Designing a minibinder against a clostridial HI0074 protein

The surface this binder covers is mostly helical. It offers an exposed phenylalanine flanked by glutamates, a small patch formed by a threonine and a loop leucine, and a polar stretch bearing a lysine, a glutamine and an asparagine. It belongs to a nucleotidyltransferase substrate binding protein of the HI0074 family, from Clostridia.

The target sequence is: MRERIVEKFEDFKSALKRLEEGISIEPDKDIIMDGAIQRFEFVFELSWKLMREYLKYTGLEINNPRGVIKYAYQNGVIEDGDKWLKMLSDRNMTSHLYNQKMAWEIYQNIKFEYVELFKKLLLKFEEIISFEL

The starting design, a minibinder of 92 residues, is: NARIRRQIRELKAEYRATKKIAVKARATLSEMQETLDDNDNGTHHNHNEFSGWPNAELKPAIRKTRVLIRALEHILHQLKAAARALERELAQ

The predicted pose of the binder on its target:
């Protein structure tokens, strides 16, 4: 169980690094924004599954992102529950981007808000792995 | 320093066991609050072990669970502080 959390954490950390690299490039073409959004989708998937493994380790089995975010917030794994729910909503929207304005708005949220949430989660799991595991 | 390392392991094991209890207590509290909200609103959104409980039973159970959670969180704080203090001793 500890091994599974550490493996998920390393995958999340690697994916977050790739996302950060992608958003450091000026998005002067749609393919750059689309690449960053695709990396965000992957980082988001890994983030809630990492939290799911931790909650399972503590005795809760939750199999959907909304429930995982709720219990992660209630147990202090994340602090900004409303922002994580906003992020879940945007993640669900990424399969329905019909125009560049929608893509740009989500890209802006990723760059200026969601990456910060992921970085906070990274630090929290470094503490969890160091102390609790 | 083998004794100090053993003490740290024991404190962390107790922390983990206590954490599991606290996490379950918070999940239970959340379910009771959802049922209480459904009762207050005349809704039936939530299907949990407290479905059908009247508010007269839920409110004292919620109070008791909050007291338990506060006690568990105090214990977790003390265990973590003790383990971290011993870790600093090893670093010297």
């Amino acid at each position: 169980m500890r091994e599974r959390i550490v493996e998920k954490f390393e995958d999340f950390k690697s994916a977050l690094k790739r996302l950060e690299e992608g958003i450091s490039i000026e998005p002067d073409k749609d393919i750059i924004m689309d690449g960053a959004i695709q990396r965000f989708e992957f980082v988001f998937e890994l983030s809630w599954k990492l939290m799911r493994e931790y909650l399972k380790y503590t005795g809760l089995e939750i199999n959907n992102p909304r429930g995982v975010i709720k219990y992660a917030y209630q147990n202090g794994v994340i602090e900004d529950g409303d922002k994580w729910l906003k992020m879940l909503s945007d993640r669900n929207m990424t399969s329905h981007l019909y125009n560049q304005k929608m893509a740009w708005e989500i890209y802006q949220n990723i760059k200026f808000e969601y990456v910060e949430l992921f970085k906070k989660l990274l630090l929290k799991f470094e503490e969890i792995i160091s102390f609790e595991l | 320093n083998a004794r100090i390392r053993r003490q740290i392991r024991e404190l962390k094991a107790e922390y983990r066991a206590t954490k599991k209890i606290a996490v379950k207590a918070r999940a239970t509290l959340s379910e009771m609050q959802e049922t209480l909200d459904d009762n207050d609103n005349g809704t039936h959104h939530n299907h949990n072990e407290f479905s059908g409980w009247p508010n007269a039973e839920l409110k004292p159970a919620i109070r008791k669970t909050r007291v338990l959670i506060r006690a568990l969180e105090h214990i977790l704080h003390q265990l973590k502080a003790a383990a971290r203090a011993l870790e600093r001793e090893l670093a010297q």

The binder lays its first helix across this surface, and its second helix joins in near the target's Phe131. All structures and outcomes here are computed by a prediction model, and real binding may differ. Each candidate is made from the current lead, the best design so far, and compared with it. Mutations are always in the binder.

1. Does alanine in place of Val23 leave predicted binding unchanged? No, it goes down sharply. Val23, on the first helix, rests against the target's Thr58, Leu60 and Asn75, whereas the alanine candidate cannot be placed on the target with any confidence. Alanine lacks valine's two branching methyl groups, so it probably leaves this patch underfilled. The starting design remains the current lead.

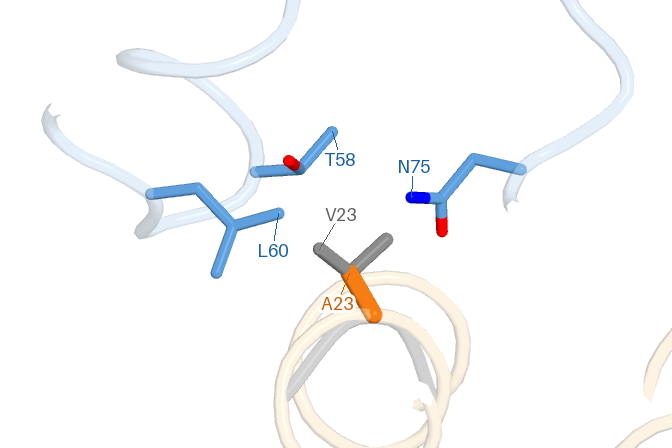
Alanine in place of Val23 beside the target's Thr58, Leu60 and Asn75, with the old side chain gray, the new one orange and target residues blue, as in all the close-ups. Each close-up shows one of several predicted models, with close polar atoms joined by dashes; some don't hold up in repeat predictions, and the text doesn't count them.

2. Is predicted binding diminished with glutamate in place of Arg26 and histidine in place of Ser30? Yes, greatly. In the current lead, Arg26 only grazes the target's Gln74 and Asn75, while Ser30, a helical turn further on, hydrogen bonds to its Lys70. The candidate has no reliable bound arrangement. Either the reversed charge or the bulky ring could be responsible, and both mutations are dropped.

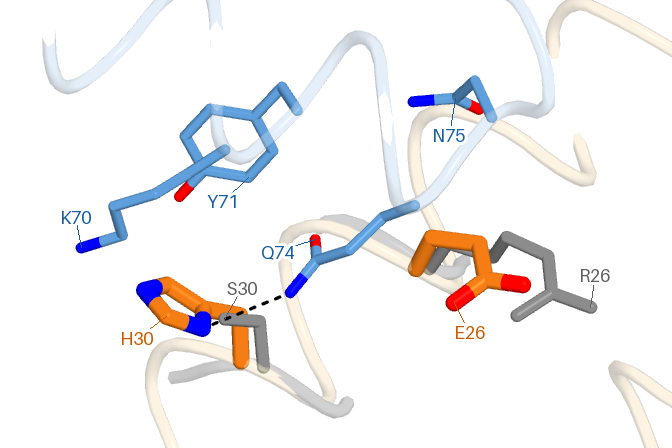
Glutamate in place of Arg26 and histidine in place of Ser30, with the target's Lys70, Tyr71, Gln74 and Asn75.

3. Would you expect serine in place of Val23 to loosen the binder's hold? Yes, the predicted hold loosens. Serine trades valine's packing for hydrogen bonds to the target's Thr58 and Asn75, and no longer reaches Leu60. The binder also gains a salt bridge from Lys19 to the target's Glu132 and a hydrogen bond from Arg26 to Asn75. These polar gains apparently cannot repay the lost nonpolar contact, so valine stays.

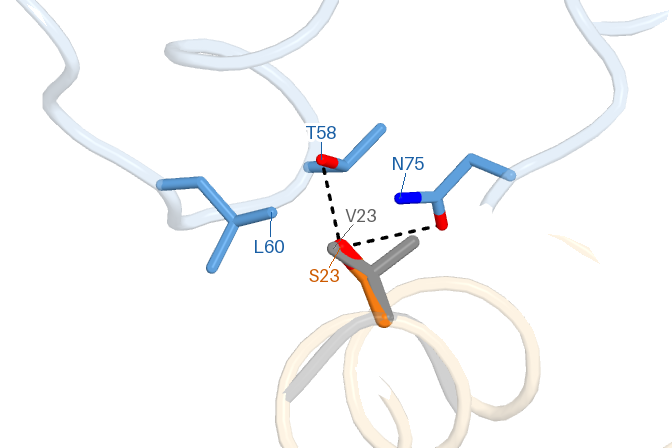
Serine in place of Val23, with the target's Thr58, Leu60 and Asn75.

4. Does valine in place of Arg16 leave predicted binding unchanged? Yes, essentially. Arg16, on the first helix, lies against the target's Glu132. Valine keeps that contact and adds Tyr57, while the binder's Lys19 gains a hydrogen bond to the target's Tyr54 and a salt bridge to Glu132. The extra contacts bring no clear advantage, and the current lead stands.

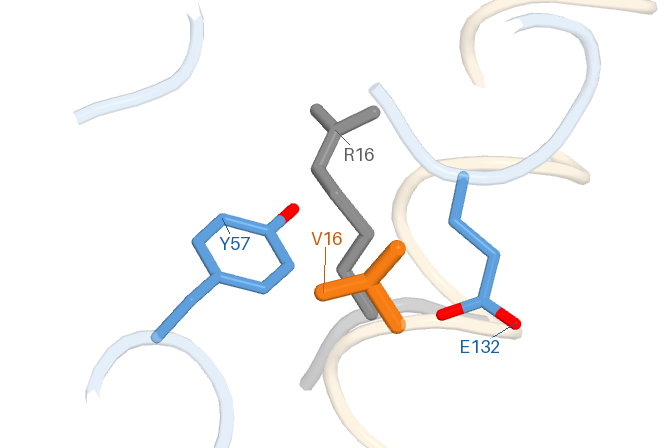
Valine in place of Arg16, with the target's Tyr57 and Glu132.

5. Is predicted binding diminished with isoleucine in place of Arg26? No, it is enhanced. Where arginine merely brushes the target's Gln74 and Asn75, isoleucine settles against both. Polar residues have carbon atoms to pack against too, and a compact, branched side chain probably covers them better than a long, flexible, charged one. This candidate becomes the current lead, and Ile26 is carried forward.

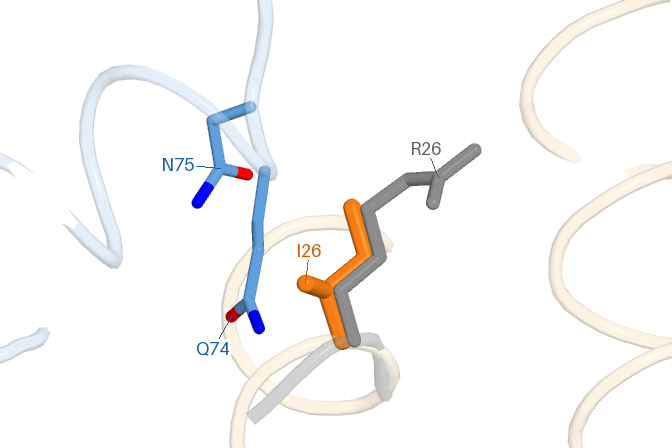
Isoleucine in place of Arg26, with the target's Gln74 and Asn75.

6. Would you expect isoleucine in place of Arg84 to loosen the hold? No, the predicted hold is about the same. Arg84, on the second helix, forms a salt bridge with the target's Glu127, while isoleucine makes no lasting contact with the target. The bridge seems dispensable, perhaps because the binder's Lys80 also pairs with that glutamate. With nothing gained, arginine stays.

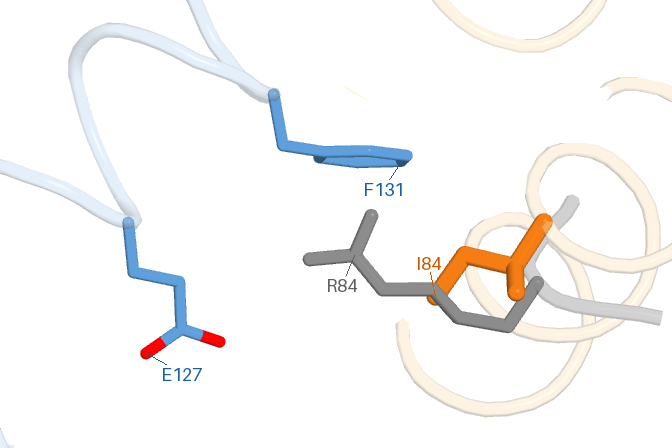
Isoleucine in place of Arg84, with the target's Glu127 and Phe131.

7. Does phenylalanine in place of Arg84 leave predicted binding unchanged? Yes, near enough. The salt bridge to the target's Glu127 goes again, and this time the new ring leans on the target's Phe131. Since isoleucine fares similarly with neither contact, this position appears to contribute little either way. The mutation is not kept.

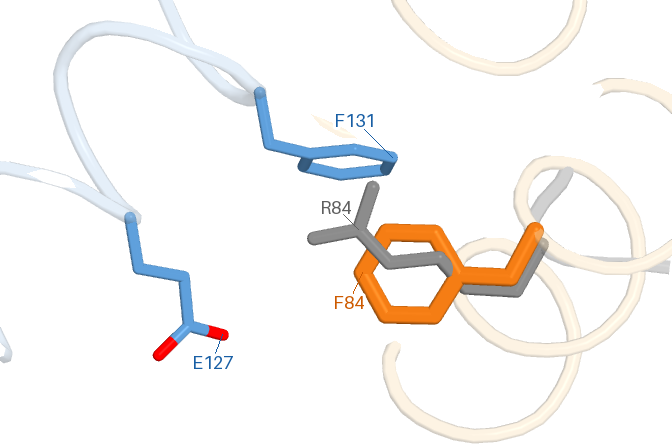
Phenylalanine in place of Arg84, with the target's Glu127 and Phe131.

8. Is predicted binding diminished with arginine in place of Tyr15 and glycine in place of Ala27? Yes, severely. Tyr15 normally lies against the target's Phe131 and Glu132, and Ala27 against its Leu60, but this candidate yields no trustworthy complex. Arginine removes an aromatic ring from one patch, while glycine removes a methyl group from another and tends to weaken helices. We cannot divide the blame, and neither is kept.

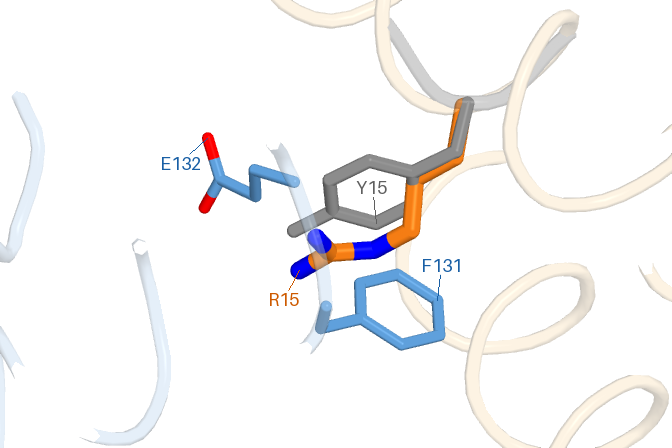
Arginine in place of Tyr15, with the variant laid onto the earlier design's pose beside the target's Phe131 and Glu132.

9. Would you expect isoleucine in place of Lys80 and lysine in place of Arg84 to loosen the hold? Yes, the predicted hold loosens greatly. Ile80 still touches the target's Phe131 and lies against Glu127, but cannot pair with its charge, and Lys84 finds no stable partner, so both salt bridges vanish. The binder shifts: its Lys12 and Tyr15 gain hydrogen bonds to the target's Ser130 backbone and Glu127, respectively, while its Lys20 leaves Thr58 and its Val23 leaves both Thr58 and Leu60. Glu127 may need at least one positive partner here, and the current lead stands.

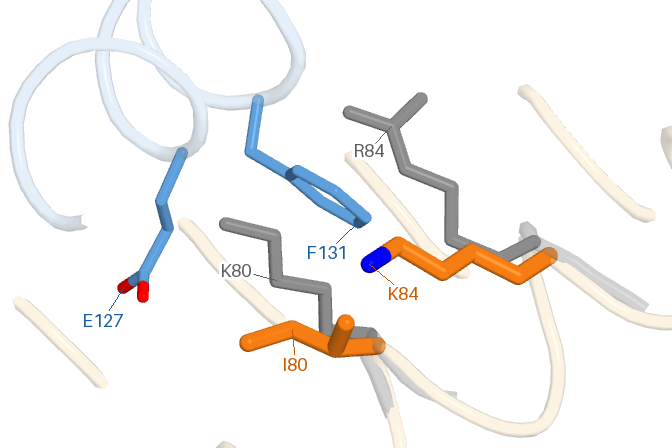
Isoleucine in place of Lys80 and lysine in place of Arg84, with the old binder laid onto the new pose beside the target's Glu127 and Phe131.

10. Does leucine in place of Val23 leave predicted binding unchanged? No, it goes down. Valine in the current lead contacts the target's Thr58 and Leu60; leucine keeps Thr58 but exchanges Leu60 for Asn75. The binder's Lys12 and Lys19 gain contacts, yet its Lys20 loses the target's Thr58, Ile26 loses Gln74, and Glu34 loses its salt bridge to Lys70. The longer side chain seems to unseat the helix, so valine stays.

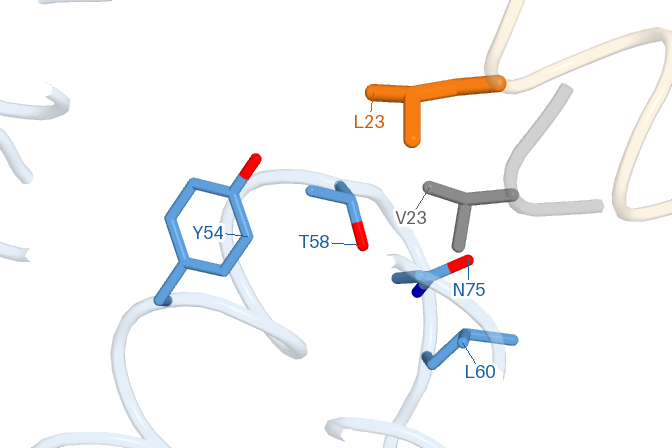
Leucine in place of Val23, with the target's Tyr54, Thr58, Leu60 and Asn75.

11. Is predicted binding diminished with histidine in place of Arg16? No, it is about the same. Arginine now only skims the target's Tyr57 and Glu132, whereas histidine lies against Tyr57 and hydrogen bonds to it. The binder's Arg84 also picks up the target's Phe131. As with valine, added contact at this position brings no clear benefit, and arginine is retained.

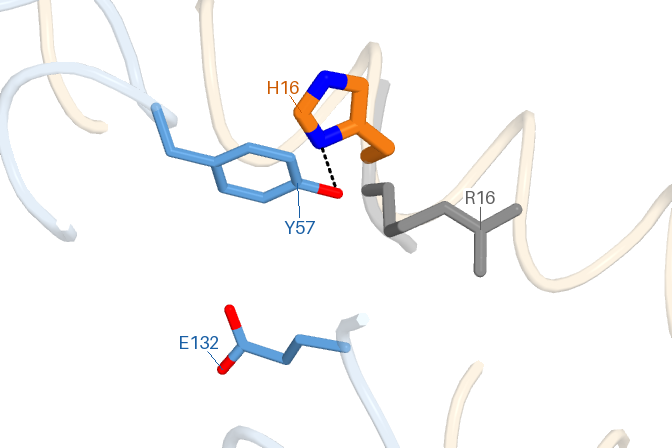
Histidine in place of Arg16, with the target's Tyr57 and Glu132.

12. Would you expect threonine in place of Val23 to loosen the hold? Yes, the predicted hold loosens. Threonine has nearly valine's shape, keeps the packing against the target's Thr58 and Leu60, and adds hydrogen bonds to Thr58 and Asn75, so contacts alone do not explain the loss. A hydroxyl must shed water to enter an interface, and its new bonds may not cover that cost. Taken with alanine, serine and leucine, this suggests a site that prefers both valine's size and its nonpolar character. Valine stays.

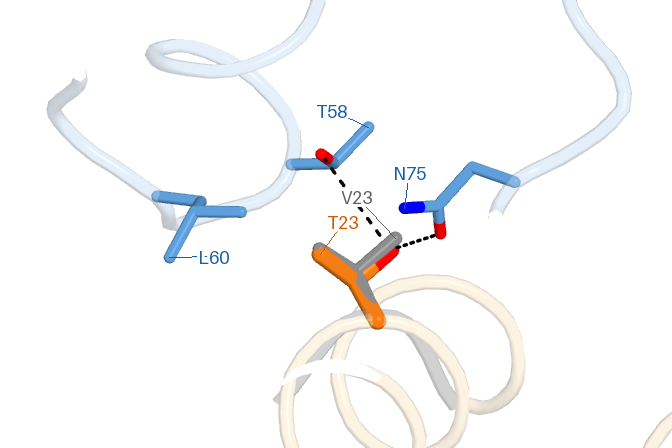
Threonine in place of Val23, with the target's Thr58, Leu60 and Asn75.

13. Does aspartate in place of Glu34 leave predicted binding unchanged? No, it goes up. Both acids, far along the first helix, form a salt bridge with the target's Lys70, so no new partner accounts for the gain. Aspartate is one carbon shorter and may hold the charge in position with less freedom to lose. This candidate becomes the current lead, carrying Ile26 and Asp34.

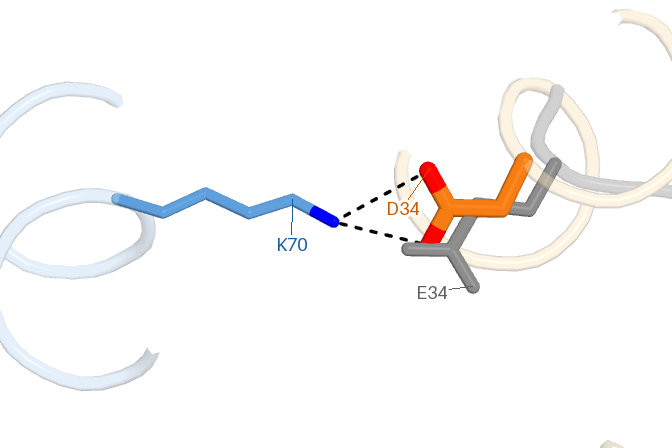
Aspartate in place of Glu34, with the target's Lys70.

14. Is predicted binding diminished with glutamine in place of Asn41? No, it is essentially undiminished. Neither amide makes sustained contact with the target from this part of the first helix, so the extra carbon presumably has little to affect. The current lead keeps asparagine.

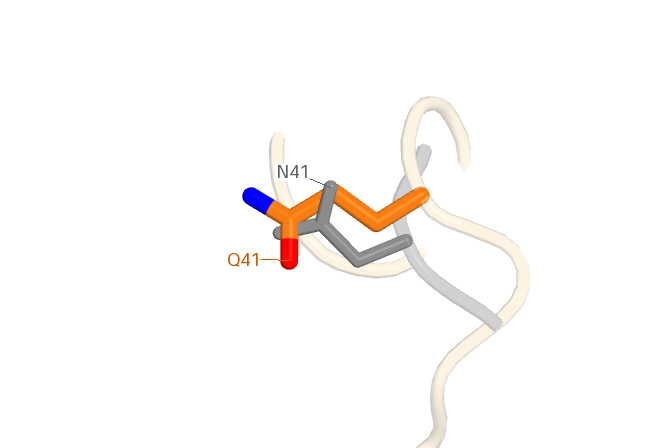
Glutamine in place of Asn41, with no target residue close enough to be drawn.

15. Would you expect glycine in place of Ala83 to loosen the hold? Yes, the predicted hold loosens. Alanine's methyl group, on the second helix, sits against the target's Phe131, which glycine scarcely reaches. New hydrogen bonds from the binder's Lys12 to the target's Ser130 backbone and from Tyr15 to Glu132 do not compensate. The likely costs are a gap beside the ring and a more flexible helix, and alanine stays.

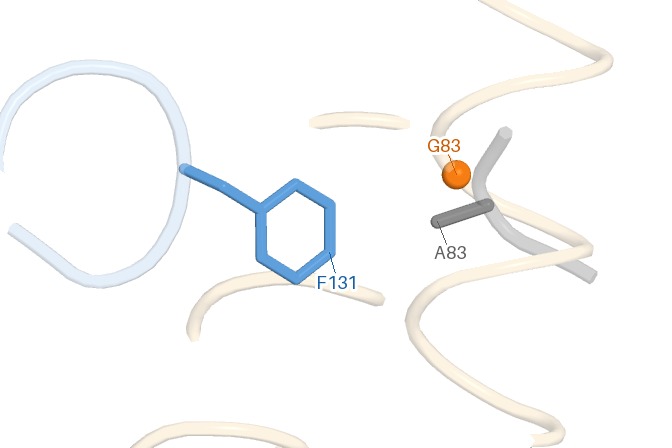
Glycine in place of Ala83, with the target's Phe131.

16. Do glutamate in place of His45 and valine in place of Ile69 leave predicted binding unchanged? No, it goes up. Position 45 is in a binder loop and position 69 in the second helix, and neither holds a contact with the target before or after. The interface therefore offers no explanation; an effect on the binder's own fold or charge is possible. Neither mutation can be credited alone, and both join Ile26 and Asp34 in the current lead.

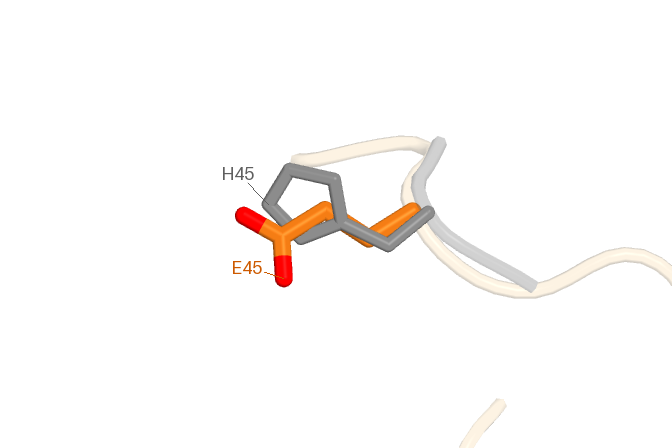
Glutamate in place of His45, with no target residue close enough to be drawn.

17. Is predicted binding diminished with valine in place of Ile26? Yes, it is diminished. Valine meets the same target residues, Gln74 and Asn75, but with one carbon fewer it probably covers them less fully. Given arginine's earlier showing, fit seems to matter here more than sheer length. Isoleucine stays.

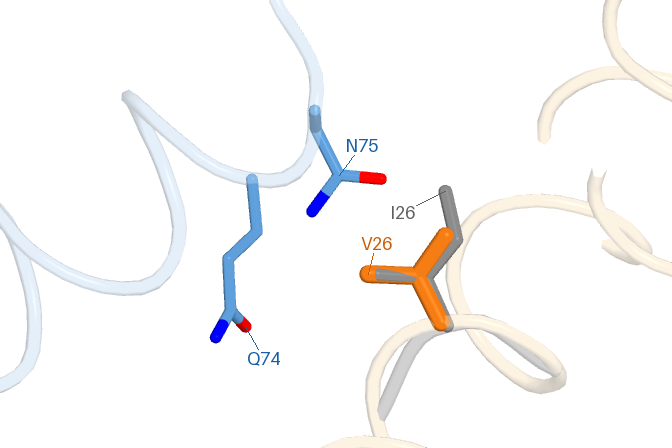
Valine in place of Ile26, with the target's Gln74 and Asn75.

18. Would you expect glycine in place of Glu31 and lysine in place of Arg84 to loosen the hold? No, the predicted hold hardly changes. Glycine gives up only a glancing contact between the first helix and the target's Tyr71. Lysine keeps the salt bridge to Glu127 but loses the contact with Phe131 that arginine makes in the current lead. Neither mutation is kept, though this tolerance of Lys84 points to the loss of Lys80 as the likelier trouble in candidate 9.

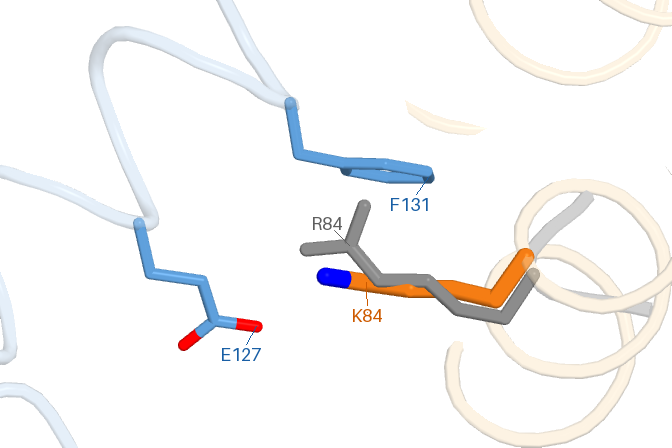
Lysine in place of Arg84, with the target's Glu127 and Phe131.

19. Does leucine in place of Ala83 leave predicted binding unchanged? No, it falls steeply. Although larger, leucine makes only marginal contact with the target's Phe131, where alanine sits snugly, and the binder's Arg16 loses its contact with Glu132. Together with glycine, this suggests a space suited to one methyl group and little more. Alanine stays.

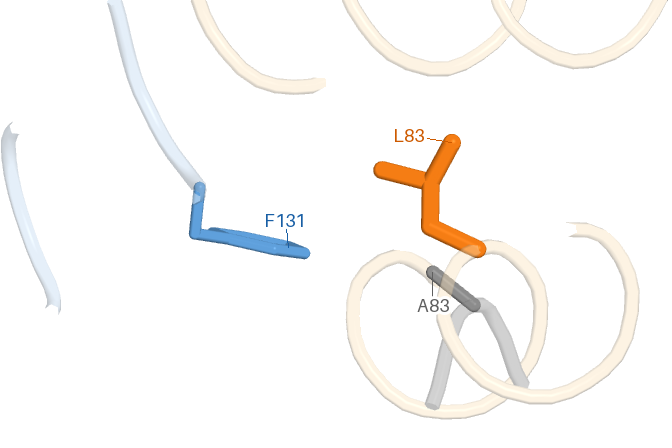
Leucine in place of Ala83, with the target's Phe131.

The best design overall is candidate 16, with isoleucine in place of Arg26, aspartate in place of Glu34, glutamate in place of His45 and valine in place of Ile69. It is predicted to bind far better than the starting design, and its interface is modelled with confidence.

Its sequence is: NARIRRQIRELKAEYRATKKIAVKAIATLSEMQDTLDDNDNGTHENHNEFSGWPNAELKPAIRKTRVLVRALEHILHQLKAAARALERELAQ

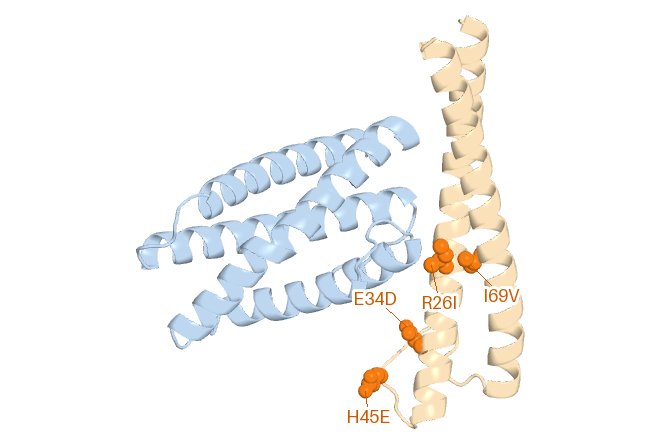
The whole final complex, with the target pale blue, the binder pale orange and the side chains that differ from the start shown as orange spheres.

So what does this target want from a binder? Along the first helix, the predictions favor closely fitted nonpolar side chains: valine at 23 against the target's Thr58 and Leu60, and isoleucine at 26 against its Gln74 and Asn75. Further on, they favor a short acid at 34 to pair with the target's Lys70. Around the target's Phe131 and Glu127, they favor alanine at 83 and probably a positive charge at 80. The binder's Tyr15, Ala27 and Ser30 also sit in the interface and are prudent to keep, although each was changed only alongside another mutation.

Binder positions 16, 41 and 84 tolerate the substitutions tried, and the favored pair of Glu45 and Val69 lies outside the contact surface. The predictions argue against shrinking or enlarging the side chains at 23 and 83, shortening Ile26, putting a hydroxyl at 23 for the sake of hydrogen bonds, and leaving the target's Glu127 without a positive partner.